The starting design was a 69-residue minibinder that laid its fourth strand along an exposed strand of the target, a 2'-5' RNA ligase from an unclassified Chryseobacterium. All structures and binding outcomes here were computed, and none was measured.

Target sequence: MREFTEKDLYELAEKIEEFKAKNSQAIKQPHITIGYQGDIESTNYANQIANRLTESGNNIESIILFSSGNAEDHYSISSAPDNSILVEIFSEK

Starting binder: HTLTLSEVIFQRKGSDEQYYYTYLRDGDSIRVLSSDPEFGEEDMTRENLREIAQNDYRVFVKRRPIEVQ

The two are predicted to dock like this:
């Protein structure tokens, strides 16, 4: 089971702010959407991320997301269909 | 009596193209409430959604229970 560490939180926060700065016209919702595939391990990891982001003052929405991820990274940042920030969590092997 | 409302969004990779699909699940029965013509009821299993997602689409699923009566 993956752990979401303090270092991971710092890096994620930087990536979110960088994405917002580069995509300010496209991001129109203040909440962050976390997308994950719904298996036990990915759900656990998604919950850790959601808890840490909520403690930081963010509003979190969750959604099931099926996609062909590249498993090099644990997650990626993009925009969700509702124009919020999407943190897409890839399943671990 | 509780049913599951599912909203499915298919987003073609690399484009703005999106398709919306809504269905209601009552145990083993599925009733499509609205759909785009690209996808049908047979596509709404977990296995088929994963297969679609491996090819051309990102597939978002939002589920919530609703009470009837």
């Amino acid at each position: 089971m993956r752990e979401f560490t303090e270092k991971d939180l710092y890096e994620l926060a930087e990536k979110i702010e960088e994405f917002k700065a580069k995509n300010s016209q496209a991001i129109k919702q203040p909440h962050i959407t976390i997308g994950y595939q719904g298996d036990i391990e990915s759900t656990n990891y998604a919950n850790q991320i959601a808890n840490r982001l909520t403690e930081s003052g963010n509003n979190i929405e969750s959604i099931i997301l099926f996609s062909s991820g590249n498993a090099e990274d644990h997650y990626s940042i993009s925009s969700a269909p509702d124009n919020s920030i999407l943190v897409e969590i890839f399943s671990e092997k | 009596h509780t049913l599951t409302l599912s909203e499915v969004i298919f987003q073609r990779k690399g484009s703005d193209e999106q398709y919306y699909y809504t269905y209601l699940r009552d145990g083993d029965s599925i009733r499509v409430l609205s759909s785009d013509p690209e996808f049908g009821e047979e596509d709404m299993t977990r296995e088929n959604l994963r297969e679609i997602a491996q090819n051309d689409y990102r597939v978002f699923v939002k589920r919530r229970p609703i009470e009837v009566q």

Binder Val59 and Val61 made backbone hydrogen bonds with target Phe66 and Ile64. Between them, Phe60 nestled against target Ile63, Leu65, Pro81 and Leu86. The binder's helix covered target Phe66 with Arg46, Leu49, Arg50 and Ala53, while its Ile9 and Gln18 met target Pro81. Binder Lys13, Arg58 and Lys62 made polar links to target Ser68, Ser78 and Glu61, respectively.

Swaps below are all on the binder, and "the template" means the best design up to that point.

## Variant 1: positions 18 and 53

In the presence of Gln18Trp and Ala53Leu, predicted binding was greatly diminished. The originals had touched target Pro81 and Phe66, respectively, but the variant could not be docked reliably. Both swaps added bulk, so either might have crowded the interface.

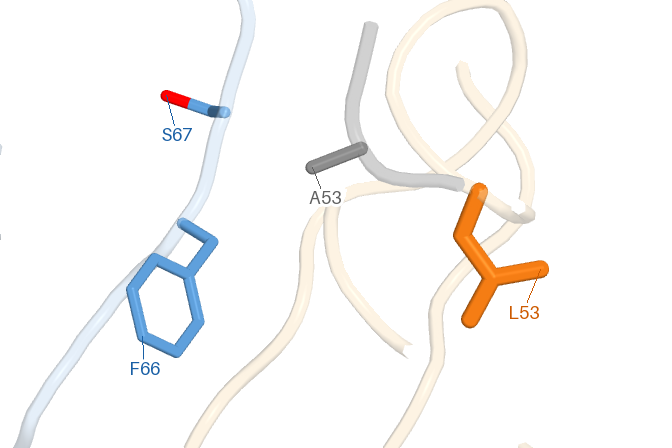
Ala53Leu overlaid on the template's pose near target Phe66 and Ser67, with the old side chain gray, the new one orange and target residues blue. Throughout, dashed lines are the polar contacts of just the one model drawn; the discussion ignores those that don't recur across predictions.

## Variant 2: positions 54 and 60

With Gln54Val and Phe60Asn, modelled binding weakened sharply, and no dependable pose emerged. Helix residue Gln54 had rested against target Ser68. I suspect position 60 more, since small, polar asparagine is a poor stand-in for a ring among hydrophobic side chains, but neither swap was tested alone.

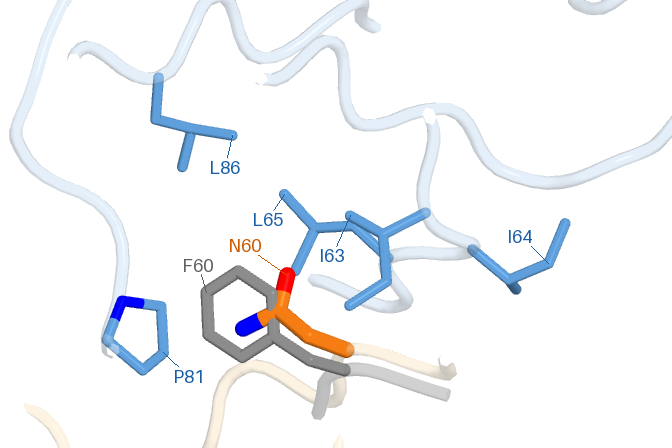
Phe60Asn overlaid on the template's pose, with target Ile63, Ile64, Leu65, Pro81 and Leu86.

## Variant 3: position 53

Predicted binding with Ala53Leu alone worsened. Alanine's methyl group had sat against target Phe66, whereas the leucine version had no trustworthy placement. The helix probably lay too close to the target here to admit a larger side chain.

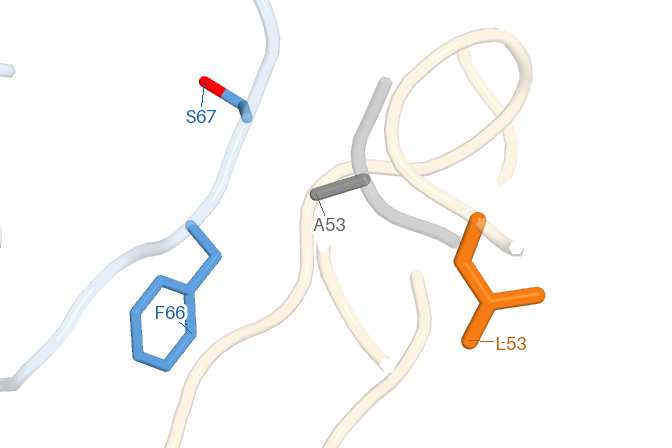
Ala53Leu beside target Phe66 and Ser67.

## Variant 4: positions 50 and 53

Arg50Gln with Ala53Tyr likely made a much looser binder than the template. Both helix positions had contacted target Phe66, and the pose now became uncertain. Tyrosine fitted the crowding explanation, though shortening Arg50 may also have cost something.

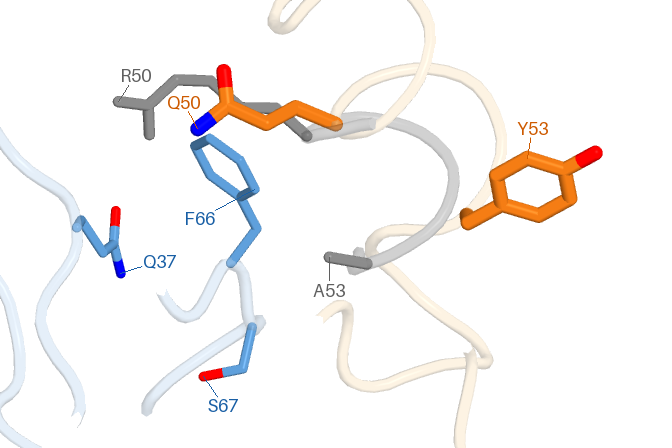
Ala53Tyr and Arg50Gln overlaid on the template's pose near target Gln37, Phe66 and Ser67.

## Variant 5: positions 49 and 54

For Leu49Phe with Gln54Ala, the computed outcome was positive for binding, and this became the template. Phe49 kept leucine's contact with target Phe66, perhaps with a better fit between two aromatic rings. Ala54 only grazed target Ser68, and binder Arg58 picked up contact with target Leu65. The two swaps' contributions could not be separated.

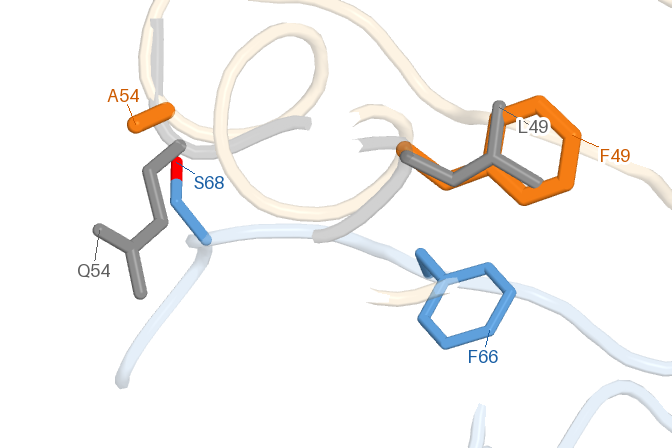
Leu49Phe and Gln54Ala with target Phe66 and Ser68.

## Variant 6: positions 50 and 57

After Arg50Tyr and Tyr57Asn, the binder likely bound far more loosely, and its position on the target was unresolved. Arg50 had leaned on target Phe66, while Tyr57, on the fourth strand, had only brushed target Phe66 and Ser67. A rigid ring may have fitted less well than arginine's flexible chain, or Tyr57 may have been supporting the binder's fold.

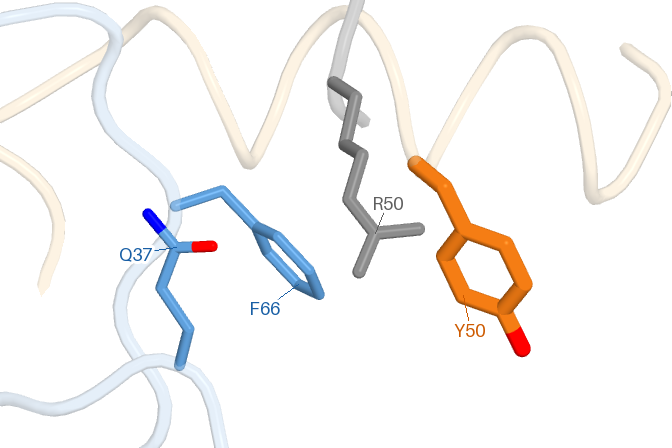
Arg50Tyr overlaid on the template's pose near target Gln37 and Phe66.

## Variant 7: position 18

In the presence of Gln18Leu, modelled binding was enhanced, and the swap was carried forward. This second-strand position touched target Pro81 before and after, and leucine plausibly suited proline's nonpolar ring better than an amide did. Binder Arg58 also traded a salt bridge with target Glu88 for a hydrogen bond to the backbone of target Ser79.

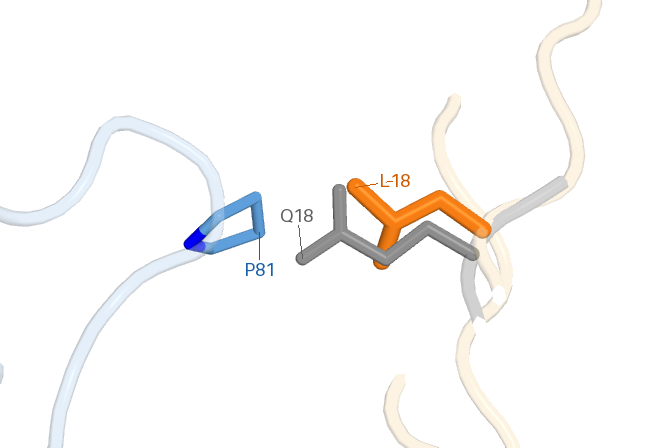
Gln18Leu beside target Pro81.

## Variant 8: positions 25 and 29

With Arg25Gln and Ser29Glu, predicted binding improved, and both joined the template. These positions, on the second and third strands, had no lasting contact with the target before or after. The pair made the binder more negative, but the contacts did not explain the gain.

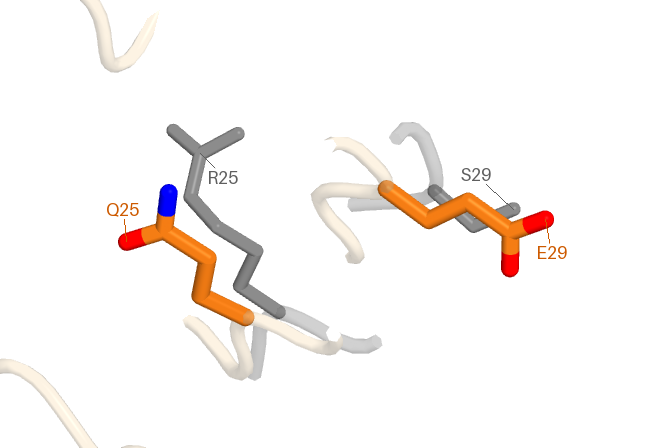
Arg25Gln and Ser29Glu, with no target residue close enough to draw.

## Variant 9: positions 18, 21, 48 and 62

Binding with Leu18Met, Tyr21Trp, Asn48Gly and Lys62Arg was predicted to improve, and all four were kept. Met18 preserved a nonpolar contact with target Pro81. Positions 21, on the second strand, and 48, in the helix, never steadily engaged the target. Lys62 had lain against target Ile63, whereas Arg62 only skimmed target Glu61, Ser62 and Ile63. Nothing in these contacts clearly accounted for the improvement.

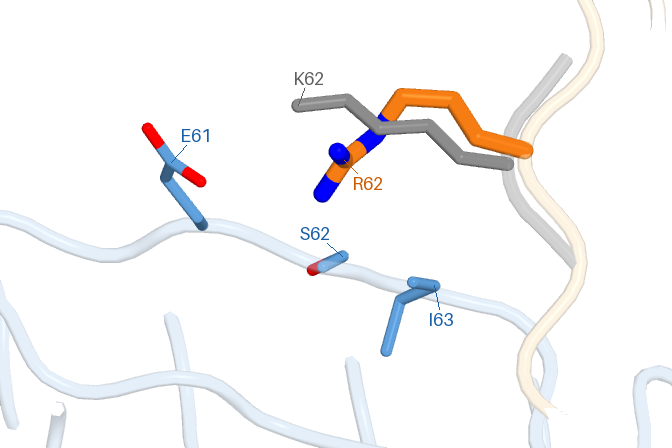
Lys62Arg with target Glu61, Ser62 and Ile63.

## Variant 10: positions 46, 49, 50 and 61

Arg46Asn, Phe49Trp, Arg50Asn and Val61Trp together likely made a far looser binder, and no credible complex was found. All four originals had touched target Phe66, and Val61 had also paired with target Ile64. Asparagines lack the arginines' long nonpolar stems, and the tryptophans may have overfilled the space.

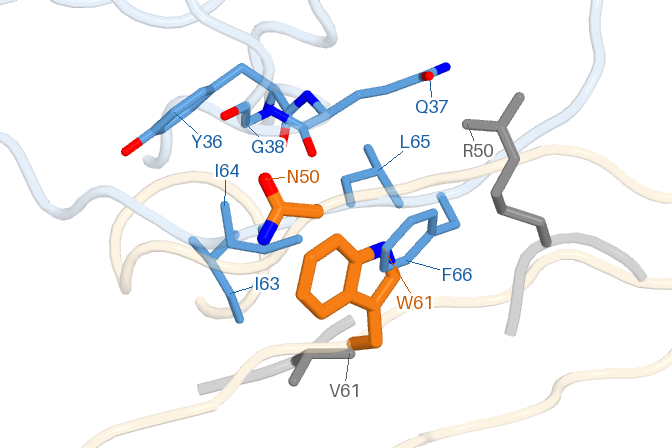
Val61Trp and Arg50Asn overlaid on the template's pose, with target Tyr36 to Gly38 and Ile63 to Phe66.

## Variant 11: positions 18 and 49

For Met18Leu with Phe49Leu, the computed outcome was strongly negative for binding. The leucines still reached target Pro81 and Phe66, respectively. Binder Ile9 lost target Pro81, although Ala53 gained a backbone-to-backbone hydrogen bond with target Ser68 and Arg58 regained target Leu65. Since Leu18 had served well earlier, losing the ring at 49 seemed the likelier cause, though that was not isolated.

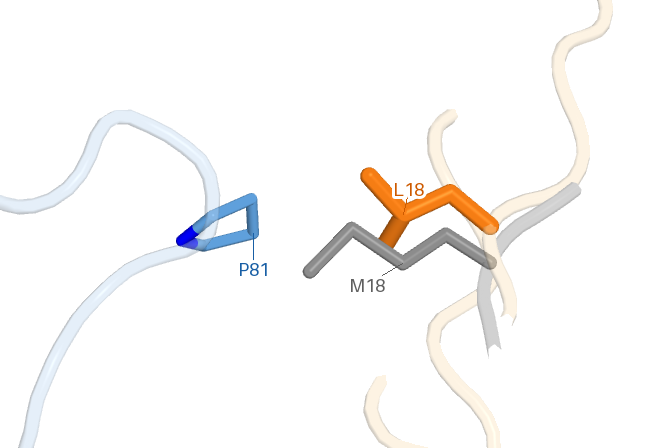
Met18Leu beside target Pro81.

## Variant 12: positions 46, 49, 59 and 61

After Arg46Gln, Phe49Ile, Val59Ala and Val61Met, the binder likely bound much more loosely. All four still touched target Phe66, and the strand pairing survived, but binder Ile9 lost target Pro81 and Ala53 lost target Ser67. Giving up the aromatic ring and two strand-favoring valines may have degraded the fit even with the backbone bonds intact.

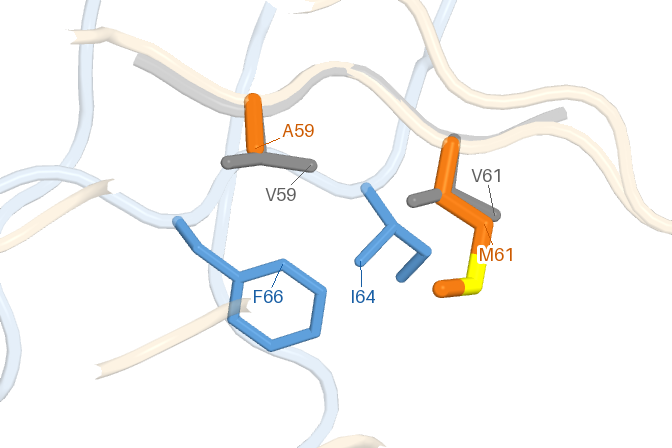
Val61Met and Val59Ala with target Ile64 and Phe66.

## Variant 13: positions 13, 46, 50 and 60

In the presence of Lys13Arg, Arg46Gln, Arg50Met and Phe60Tyr, predicted binding fell steeply, with no reliable docking. Loop residue Lys13 had hydrogen-bonded to the backbone of target Ser68, and both arginines had flanked target Phe66. Pushing a hydroxyl into the hydrophobic patch around position 60 was one possible cause among several.

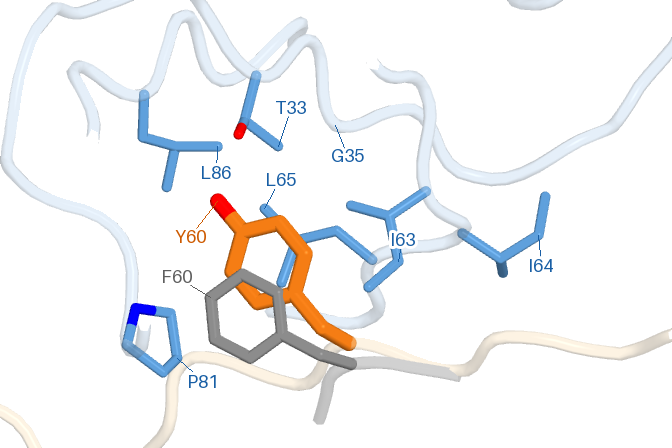
Phe60Tyr overlaid on the template's pose, with target Thr33, Gly35, Ile63 to Leu65, Pro81 and Leu86.

## Variant 14: position 57

With Tyr57Gln alone, modelled binding weakened greatly. Tyrosine had made only glancing contact with target Phe66 and Ser67, and glutamine did likewise, also brushing Ser68. The contacts did not explain the drop. The ring may have braced the binder's own strand, which would also fit variant 6.

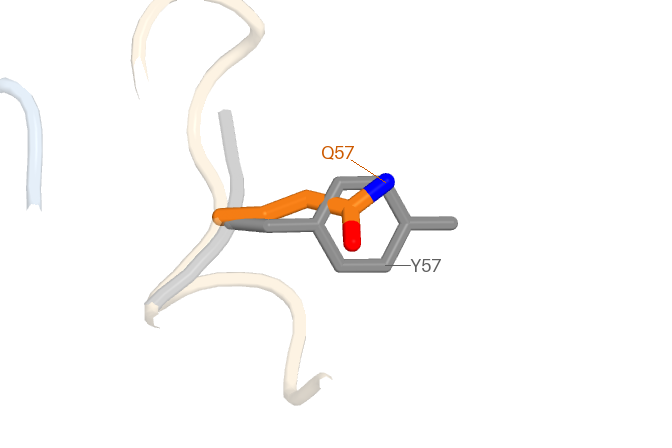
Tyr57Gln, with no target residue close enough to draw.

## Variant 15: positions 53 and 60

Predicted binding with Ala53His and Phe60Trp worsened markedly, and the pose was left in doubt. Ala53 had fitted against target Phe66 and Ser67, with a backbone hydrogen bond involving Ser68, while Phe60 had occupied the hydrophobic patch. Either enlargement could have held the two proteins apart.

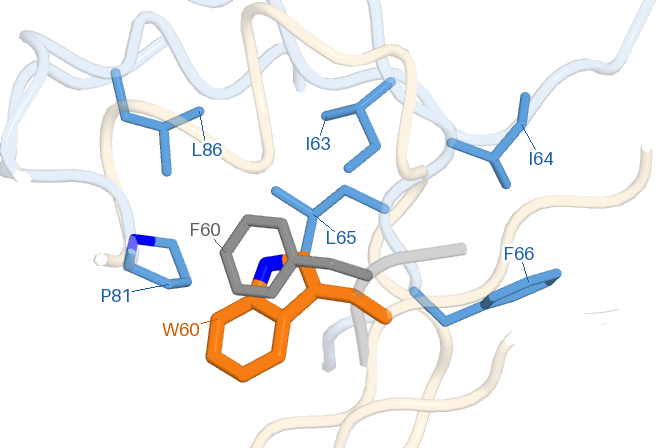
Phe60Trp overlaid on the template's pose, with target Ile63 to Phe66, Pro81 and Leu86.

## Variant 16: positions 53 and 62

Ala53Lys with Arg62Trp likely made a much looser binder, again without a settled pose. Arg62 had been marginal to the interface, so I would sooner suspect the long, charged lysine in alanine's snug spot by target Phe66, though the swaps were not separated.

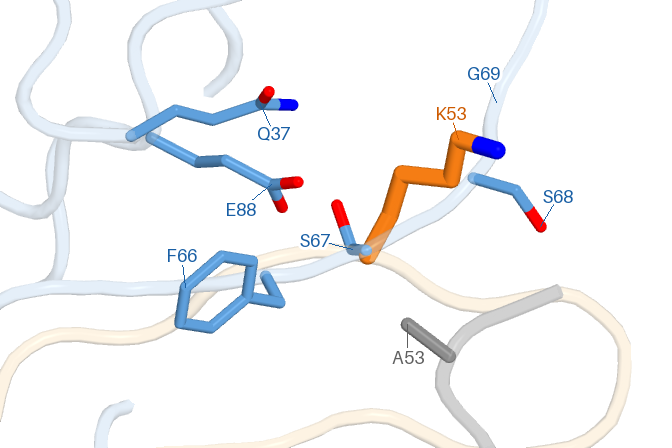
Ala53Lys overlaid on the template's pose, with target Gln37, Phe66 to Gly69 and Glu88.

## What the predictions favored

The best design was variant 9, with a confidently modelled interface and far better predicted binding than the start. It carried Gln18Met, Tyr21Trp, Arg25Gln, Ser29Glu, Asn48Gly, Leu49Phe, Gln54Ala and Lys62Arg.

Final binder: HTLTLSEVIFQRKGSDEMYYWTYLQDGDEIRVLSSDPEFGEEDMTREGFREIAANDYRVFVRRRPIEVQ

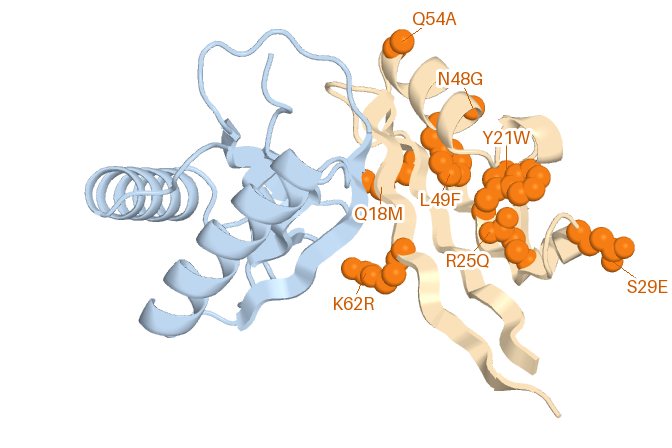
The final complex, with the target pale blue, the binder pale orange and side chains that differ from the start as orange spheres.

The predictions favored a binder strand paired with target Ile64 and Phe66 through Val59 and Val61, with Phe60 filling the patch of target Ile63, Leu65, Pro81 and Leu86. Around target Phe66, they favored phenylalanine at binder position 49, long arginines at 46 and 50, and a small alanine at 53. Target Pro81 was best served by nonpolar partners, binder Ile9 and Met18 or Leu18. At the rim, binder Lys13 hydrogen-bonded to target Ser68, and Arg58 to target Ser78 and Ser79.

The clearest things to avoid, each backed by a single swap, were enlarging Ala53 and replacing Tyr57. Every variant that replaced Arg46, Arg50, Val59, Phe60, Val61 or the acquired Phe49 also had much weaker predicted binding, but always alongside other swaps, so those preferences were less certain.